An antibody Fv against an arthropod fatty-acid binding protein

A tyrosine stood among the greasy strand residues of this site, offering both a ring to lean on and a hydroxyl for hydrogen bonding. It belonged to our target, an arthropod protein of the lipocalin / cytosolic fatty-acid binding family. The structures and binding effects we discuss were all inferred by computation, and none was observed.

Target: MGNAATPTVEITLEGDTYAMKTITAFKTTEIKFKLGEEFEETTADGRVVKSTVTLDGNKMTHSQVGDKEKKEKDSVLLREFTDTEMLMECKVDDIVSKRVYKRQD

Starting Fv: VH: EVKLQESGGGLVQPGGSLKLSCATSGFDINKYDLYWVRQTPEKRLEWVAYIGVLAFLRYYPDTVKGRFTISRDNAKNTLYLQMSRLKSEDTAMYYCARAGPNREMAYWGQGTTVTVSS VL: DIVLTQSPSSLSASLGDTITITCHASQNVKDFLSWYQQKPGNIPKLLIYKASNLHTGVPSRFSGSGSGTGFTLTISSLQPEDIATYYCQQHNSFPWTFGGGTKLEIK

In silico complex, binder last:
């Protein structure tokens, strides 16, 4: 399950800090965060946003607040984890995109 | 009241397999990190498996990686450890444990004994 | 792997004494270190989490301190029920590891 063109996502944990890498053929990006603590990140489309990641059971909410002075939009990434896959939904205003990532054993 | 109870241990020959179960009550199993820890006959404690709240996160030490698999069944409130290609070094008392808020092993089961002997 | 070295490996003390047990980590584990007590014939039980916080129900004569690589468990006013083996454990870095244990006997 999952798209063959889908980037690889690796999640690791050290202490209470998560590291999430996204690996494509051309680049690797990484964010590091503690749950519930705001951090700065640069999105794939180049926005510098203030982000917060929270968990409710197996559901991860990743909020990205855009720079209002540049009129950059907010986005929310919803990730639901099962034993075999991660379902990701990205919301910007009323536009929703979805991806399915398959866990690699 | 938080309870954990292991079962499925026993005597097995080298190369054999066992599946341990950990029946839980008093909490939702999908809301906590969970562990398997073993205590050798020499009384050393060794962590052997971890499954996170994010079930995507599963970790094993190199000594058991590829041979042990942690899993859970949320509907049955049960944690499992599938063990294969068992070695004499795997002889131990096996405990399941539930994490506290800081991933400490706050609640332990009573243990089930696995003996790997020819 | 982060090696946790406990000192001493065993000790014998008198009722009412104050004793200390140390745990040295081979790498920085911040404050992600826990202490466990295992009385003879019993299962391990959590005493201290995050280096210095007492778990619910643990008597105040137990205390923990330290950060980084050096940690101490202190037991004051030793009681007969404190006969046990004490283990430290780190969960900062994979793989999670335990110390070798400190066996406490009371004269």
């Amino acid at each position: 399950m999952g798209n063959a063109a889908t980037p690889t996502v690796e999640i690791t944990l050290e202490g209470d800090t998560y590291a999430m890498k996204t690996i494509t053929a051309f680049k690797t990006t990484e964010i590091k965060f503690k749950l519930g603590e705001e951090f700065e990140e640069t999105t794939a489309d180049g926005r510098v946003v203030k982000s917060t990641v929270t968990l409710d059971g197996n559901k991860m909410t990743h909020s990205q607040v855009g720079d209002k002075e540049k009129k950059e939009k907010d986005s929310v990434l919803l990730r639901e984890f099962t034993d075999t896959e991660m379902l990701m939904e990205c919301k910007v205003d009323d536009i929703v995109s979805k991806r399915v990532y398959k866990r690699q054993d | 009241e938080v309870k954990l109870q292991e079962s499925g241990g026993g005597l097995v020959q080298p190369g054999g397999s066992l599946k341990l179960s950990c029946a839980t009550s008093g909490f939702d199993i999908n809301k906590y990190d969970l562990y398997w820890v073993r205590q050798t006959p020499e009384k050393r404690l060794e962590w052997v498996a971890y499954i996170g709240v994010l079930a995507f996160l599963r970790y094993y030490p190199d000594t058991v990686k590829g041979r042990f698999t942690i899993s859970r069944d949320n509907a049955k409130n049960t944690l499992y450890l599938q063990m294969s290609r068992l070695k004499s070094e795997d002889t131990a008392m096996y405990y399941c444990a539930r994490a506290g808020p800081n991933r400490e092993m706050a609640y332990w089961g009573q243990g089930t004994t696995v003996t790997v002997s020819s | 792997d982060i090696v946790l070295t406990q000192s001493p490996s065993s000790l014998s003390a008198s009722l009412g004494d104050t004793i200390t047990i140390t745990c040295h980590a081979s790498q920085n584990v911040k404050d992600f270190l826990s202490w466990y007590q295992q009385k003879p014939g019993n299962i391990p039980k959590l005493l201290i989490y995050k280096a210095s916080n007492l778990h619910t129900g643990v008597p105040s004569r137990f205390s923990g301190s330290g950060s980084g690589t050096g940690f101490t468990l202190t037991i004051s006013s030793l009681q007969p029920e404190d006969i046990a083996t004490y283990y430290c454990q780190q969960h900062n870095s994979f793989p999670w590891t335990f110390g070798g244990g400190t066996k406490l006997e009371i004269k």

Numbering ran sequentially along each chain; antibody residues carry VH or VL, and unmarked residues are the target's. That tyrosine was Y18. At the start, CDR-H2 covered it along with I11, L55, M60 and F81, while CDR-H3 and VL met the loop containing G15 and D16. Each candidate was compared with the template, the best design so far, and replaced it only by ranking better.

1. We began with VH L54R, VH L57N and VL S93D. VH L54 lay against Y18, L55, M60 and F81, VH L57 against I11 and Y18, and VL S93 grazed E14. The candidate ranked far worse, and no reliable pose emerged. Putting charged and polar groups on a greasy surface was probably costly, as an aspartate near E14 may have been, but the effects could not be separated.

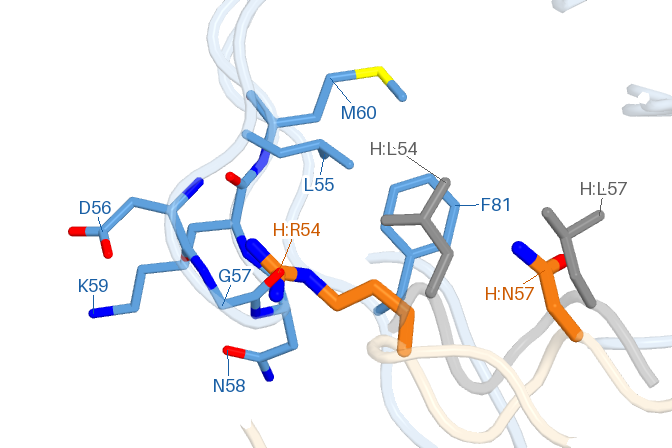
VH L54R and VH L57N laid onto the earlier pose near L55, M60 and F81, with old side chains gray, new ones orange and target residues blue. In every panel, a dashed line is a polar contact in that particular model; only those that persist from model to model count as bonds in the text.

2. VH V53L lengthened a side chain that rested on G57. The ranking was essentially unchanged, so the template kept valine. Leucine touched L55 instead, apparently trading one modest contact for another.

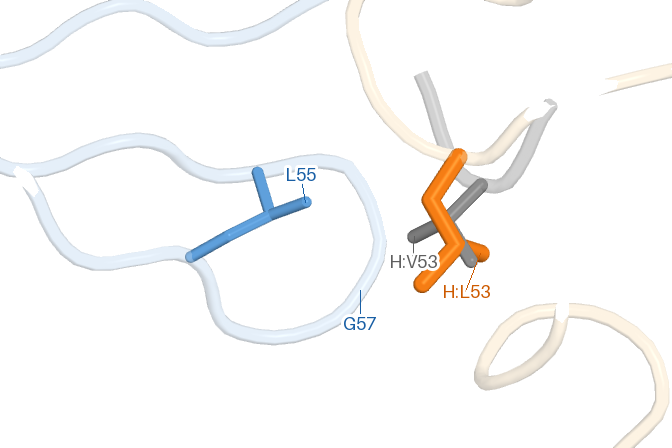
VH V53L beside L55 and G57.

3. This candidate combined VH Y50H, VH Y59G and VL F32L. VH Y50 skimmed L13, VH Y59 skimmed I11, T12 and L13, and VL F32 covered G15 and D16. Predicted affinity was lower. With no trustworthy pose, we could only suspect that shrinking or removing these rings took away support around the strand and loop.

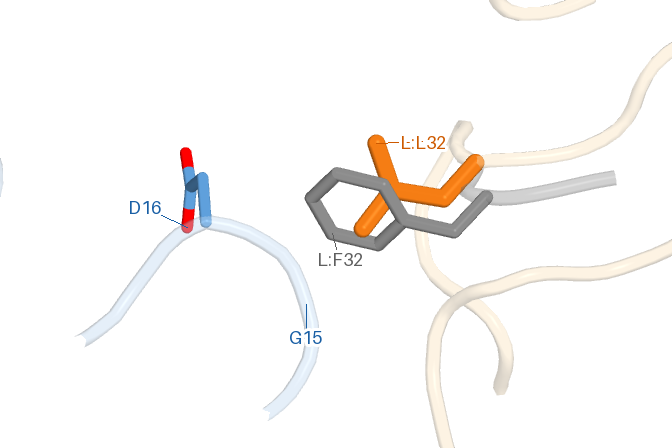
VL F32L beside G15 and D16.

4. VH R103H replaced the CDR-H3 arginine, which leaned on L13 and hydrogen-bonded to Y18 and the G15 backbone. The candidate ranked better and became the template. Histidine gave up those bonds and settled against D16, while VH Y50 and VL F94 came to rest on L13. The smaller residue may have let its neighbours close in, outweighing the lost bonds.

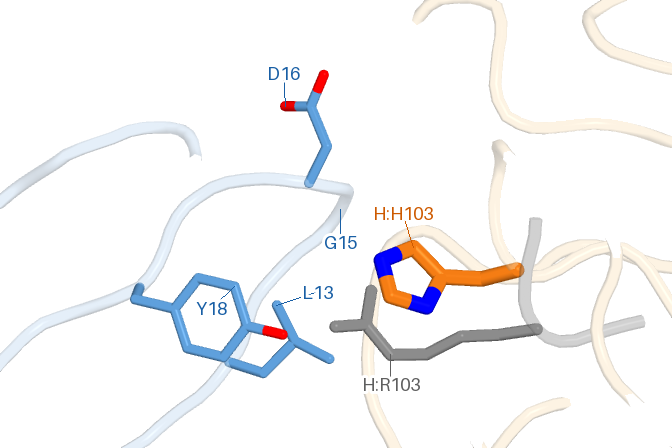
VH R103H among L13, G15, D16 and Y18.

5. Next came VH L54Y, at a leucine that now touched L55 and F81. It ranked worse. Tyrosine kept those partners and also reached I11, Y18, F33 and M60, so the breadth of contact did not explain the result. Perhaps the rigid ring fitted awkwardly, or its hydroxyl was costly to bury.

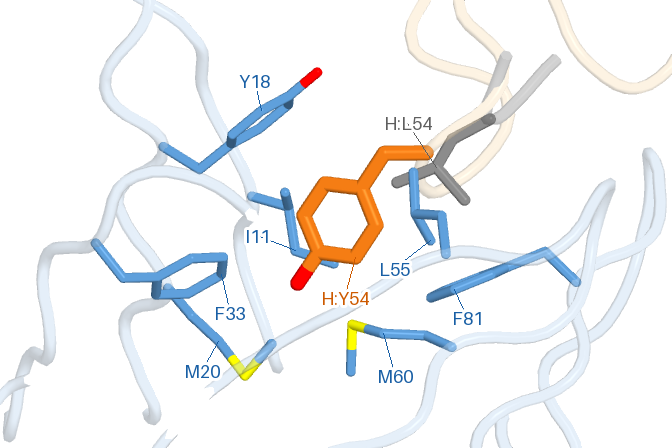
VH L54Y among I11, Y18, F33, L55, M60 and F81.

6. VH H103Y was paired with VL F94L. The histidine had lain against D16, and the phenylalanine against L13. Predicted affinity came out lower. VH Y103 touched both L13 and D16, and VH Y59 bonded to the I11 backbone, but VL L94 found no lasting partner and VH Y50 left L13. Weaker aromatic cover of L13 was a plausible cause, though either change could have been responsible.

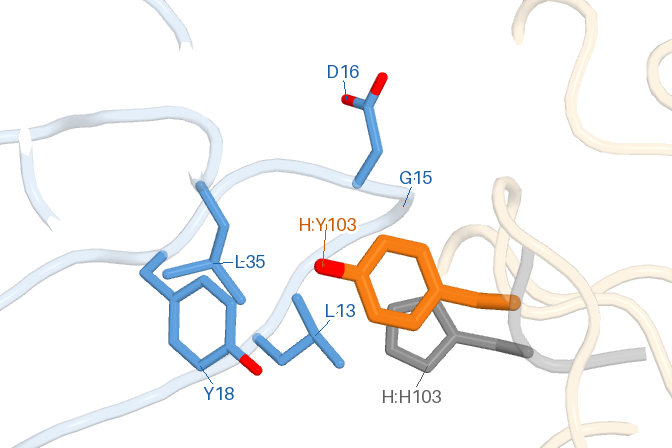
VH H103Y near L13, D16 and Y18.

7. VH L57F and VL F94W enlarged residues that sat on I11 and Y18, and on L13, respectively. This candidate ranked far worse. VH F57 added T12, and VL W94 hydrogen-bonded to the L13 backbone. However, VH Y50 slipped off L13, VH F56 left I11, and VH Y59 lost its own bond to the L13 backbone. The extra bulk seemed to displace the neighbours.

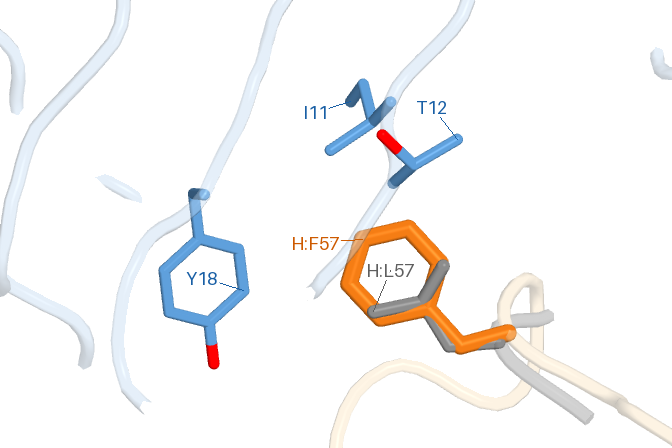
VH L57F beside I11, T12 and Y18.

8. We then came to VH N30H and VH A55S. The asparagine only brushed G57, and the alanine had no persistent contact. Predicted affinity was higher, and both changes entered the template. VH H30 hydrogen-bonded to D56 and rested on G57, while the backbone of VH S55 bonded to N58. Together they appeared to secure this polar loop, although neither was tested alone.

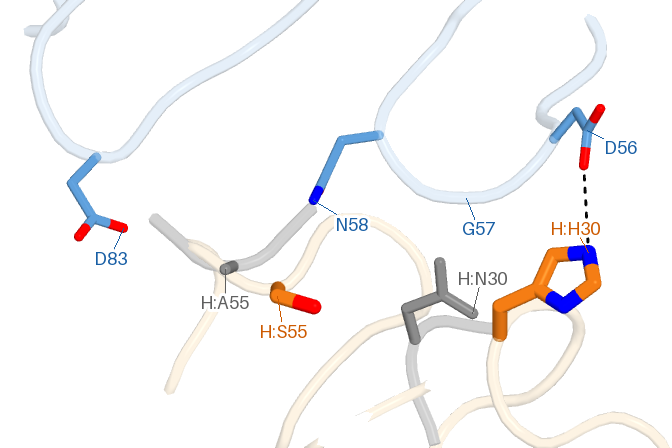
VH N30H and VH A55S near D56, G57 and N58.

9. VH Y59F removed the hydroxyl from a tyrosine that was hydrogen-bonded to the L13 backbone. The ranking was worse. Phenylalanine made no lasting contact, and VH H30 also drew away from G57. In this template, the hydroxyl probably tethered the ring to the edge of the strand.

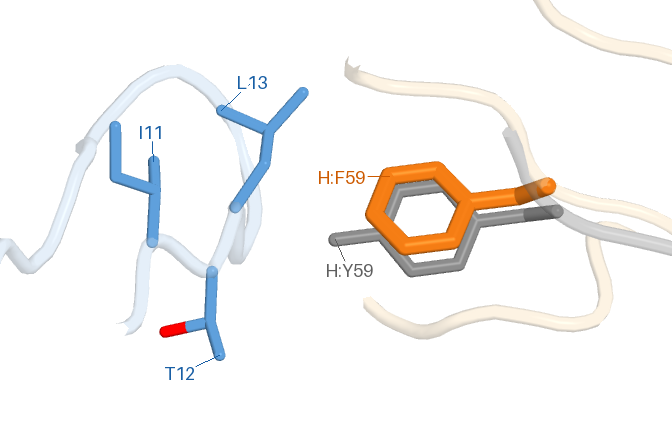
VH Y59F beside I11, T12 and L13.

10. Here VH L54K accompanied VH Y59F. The leucine had touched L55, N58 and F81, and the tyrosine had bonded to the L13 backbone. The pair ranked far worse and yielded no dependable pose. Since VH Y59F alone had cost less, the further drop pointed to lysine, presumably because its charge was poorly accommodated beside L55 and F81.

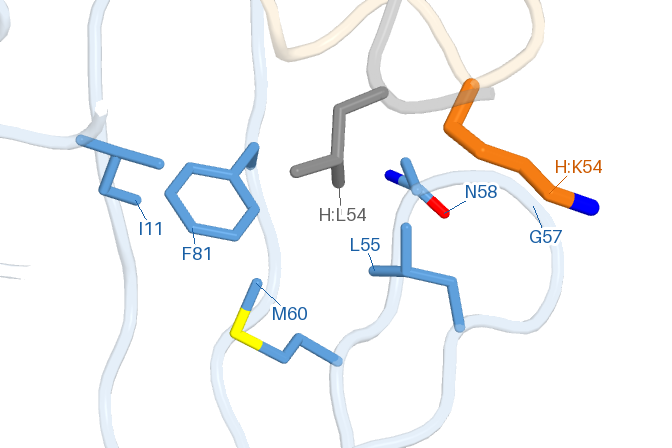
VH L54K near L55, N58, M60 and F81.

11. VH L54F and VH L57F exchanged leucines for rings, the former at L55, N58 and F81, the latter at I11 and Y18. Predicted affinity was far lower. VH F54 spread onto Y18 and M60, VH F57 onto T12 and L13, and VH F56 gained contacts with D83 and R103. Meanwhile VH Y50 lost L13, and VH Y59 switched its bond from L13 to I11. As in candidate 7, bulk may have shifted the whole loop.

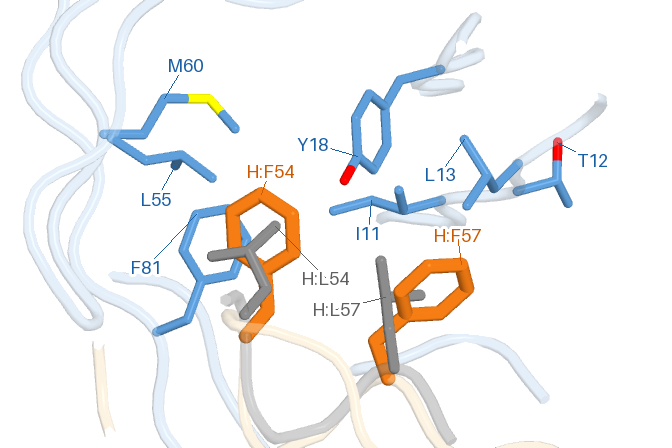
VH L54F and VH L57F among I11, L13, Y18, L55, M60 and F81.

12. This candidate brought together VH L57M, VH H103K and VL N92Q. VH L57 lay on I11 and Y18, VH H103 now touched L13 and D16, and VL N92 shared a backbone hydrogen bond with G15. It ranked better, and the template took all of these changes. Methionine added T12, while lysine kept histidine's partners, lay against Y18 and hydrogen-bonded to it. VL Q92 preserved the G15 bond, and the VL H91 backbone joined in. The gain came despite VH Y59 losing its L13 bond and VL K50 approaching the like-charged K34. Slender, flexible side chains may have followed this surface well, but no single change could be credited.

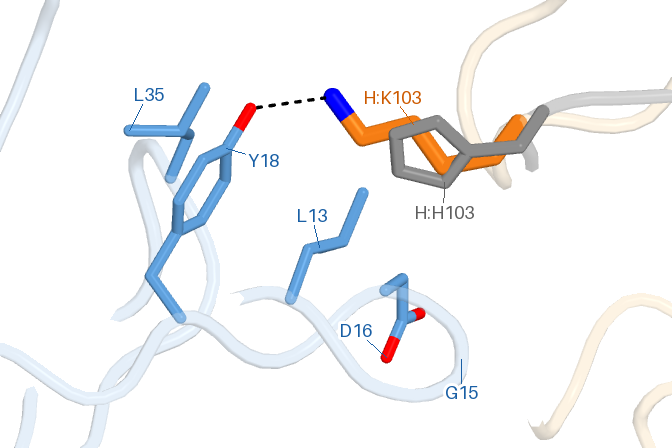
VH H103K among L13, G15, D16 and Y18.

13. VH F56I replaced a ring that lay across I11, F81 and R103. Predicted affinity fell. Isoleucine kept F81 and R103 but exchanged I11 for D83. VH R58 bonded to the D83 backbone while nearing the positive R103, and VH Y59 bonded to the I11 backbone. Elsewhere, VH H30 lost its D56 bond and VH K103 its packing on D16 and Y18. The flat ring had probably helped seat the entire antibody.

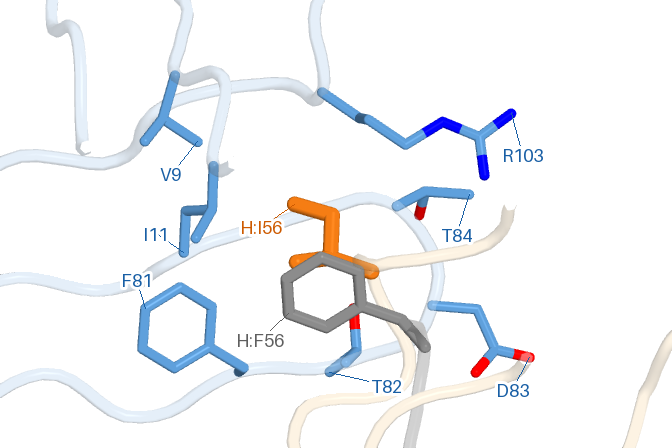
VH F56I near I11, F81, D83 and R103.

14. VH D33E extended an acid that made only glancing contact with L13 and Y18. The candidate ranked about level, and aspartate stayed. Glutamate remained just as peripheral. VH K103 gained G15 but lost its Y18 bond, VH H30 its D56 bond, and VH Y50 its contact with L13. The contacts did not explain why these losses made so little difference.

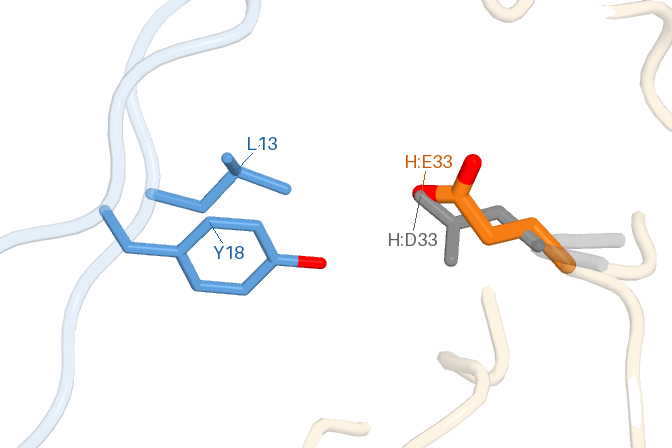
VH D33E beside L13 and Y18.

15. We turned to VH S55V, VH Y59L and VL Q92R. VH S55 and VL Q92 bonded through their backbones to N58 and G15, respectively, while VH Y59 grazed I11, T12 and L13. The result ranked far worse. Arginine kept the G15 bond and formed a salt bridge with E14, but valine merely brushed D83 and VH L59 had no steady partner. VH H30 lost its D56 bond, VH L54 left N58, and VH Y50 left L13. Releasing the D56 to N58 loop may have outweighed the salt bridge.

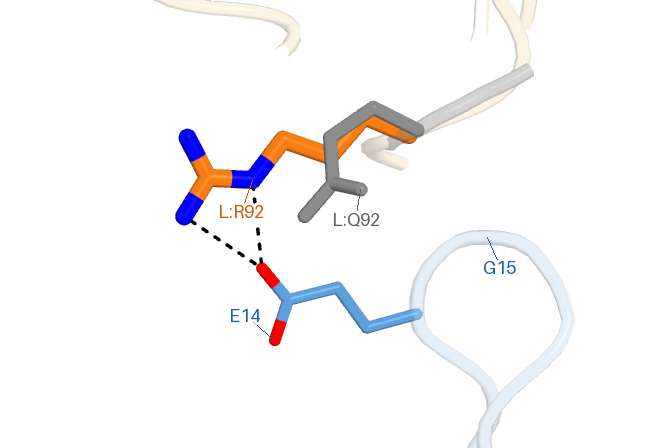
VL Q92R beside E14 and G15.

16. VH V53I, VH S55G and VL F94L altered a valine on L55 and G57, a serine bonded to N58, and a phenylalanine on L13. Predicted affinity was much lower. Isoleucine only skimmed G57 and N58, glycine drifted toward F81, T82 and D83, and VL L94 again found no firm contact. VH L54 traded N58 for I11 and M60, VH H30 lost its D56 bond, and VH Y50 left L13. The hold on both loop and strand seemed to loosen, with the blame undivided among the changes.

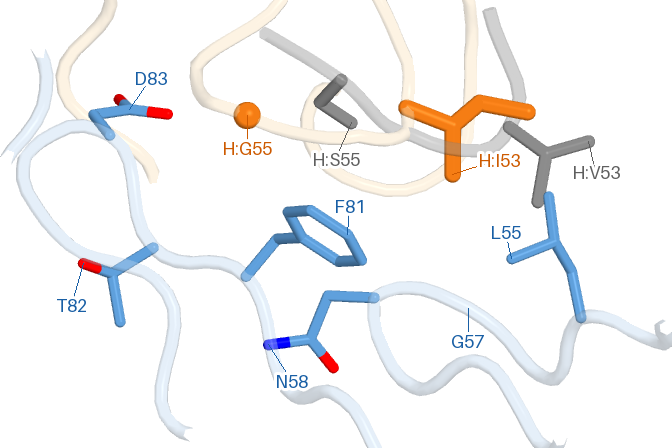
VH V53I and VH S55G near L55, G57, N58, F81 and D83.

The best design overall was candidate 12, which ranked far better than the start and had a confidently predicted interface. Relative to the start, it carried VH N30H, A55S, L57M and R103K, together with VL N92Q.

Final Fv: VH: EVKLQESGGGLVQPGGSLKLSCATSGFDIHKYDLYWVRQTPEKRLEWVAYIGVLSFMRYYPDTVKGRFTISRDNAKNTLYLQMSRLKSEDTAMYYCARAGPNKEMAYWGQGTTVTVSS VL: DIVLTQSPSSLSASLGDTITITCHASQNVKDFLSWYQQKPGNIPKLLIYKASNLHTGVPSRFSGSGSGTGFTLTISSLQPEDIATYYCQQHQSFPWTFGGGTKLEIK

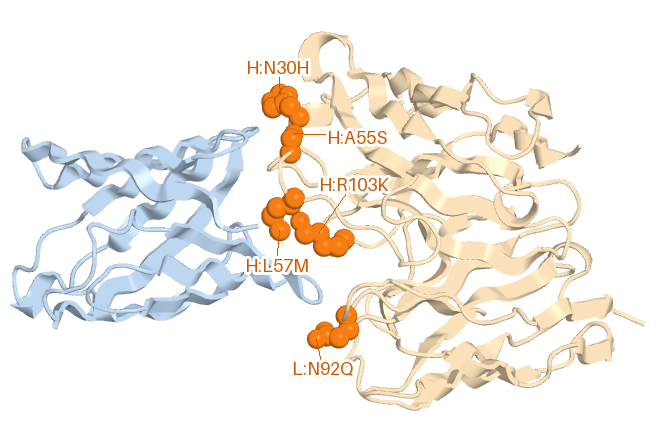
The final complex, with the target pale blue, the antibody pale orange and side chains that differ from the start as orange spheres.

So what did this target want? On the greasy strands, the predictions favored a well-fitted CDR-H2: leucine at VH 54 against L55 and F81, phenylalanine at VH 56 across I11, F81 and R103, and flexible methionine at VH 57 on I11 and Y18. VH 53 accepted valine or leucine. Around L13 they favored keeping VH Y50, VH Y59 and VL F94, with lysine at VH 103 reaching D16 and Y18.

At the loops, they favored polar partners: VH H30 for D56, VH S55 bonding through its backbone to N58, and the backbones of VL H91 and VL Q92 for G15. VL F32 covered G15 and D16, and VL K50 formed a salt bridge with D16. Several of these preferences rested on grouped changes. The things to avoid, by prediction, were charge or an aromatic ring at VH 54 and, less certainly, phenylalanine at VH 57 or replacing VH S55 or VL F94. Extra contacts made by one side chain often went with a worse ranking when its neighbours lost their hold.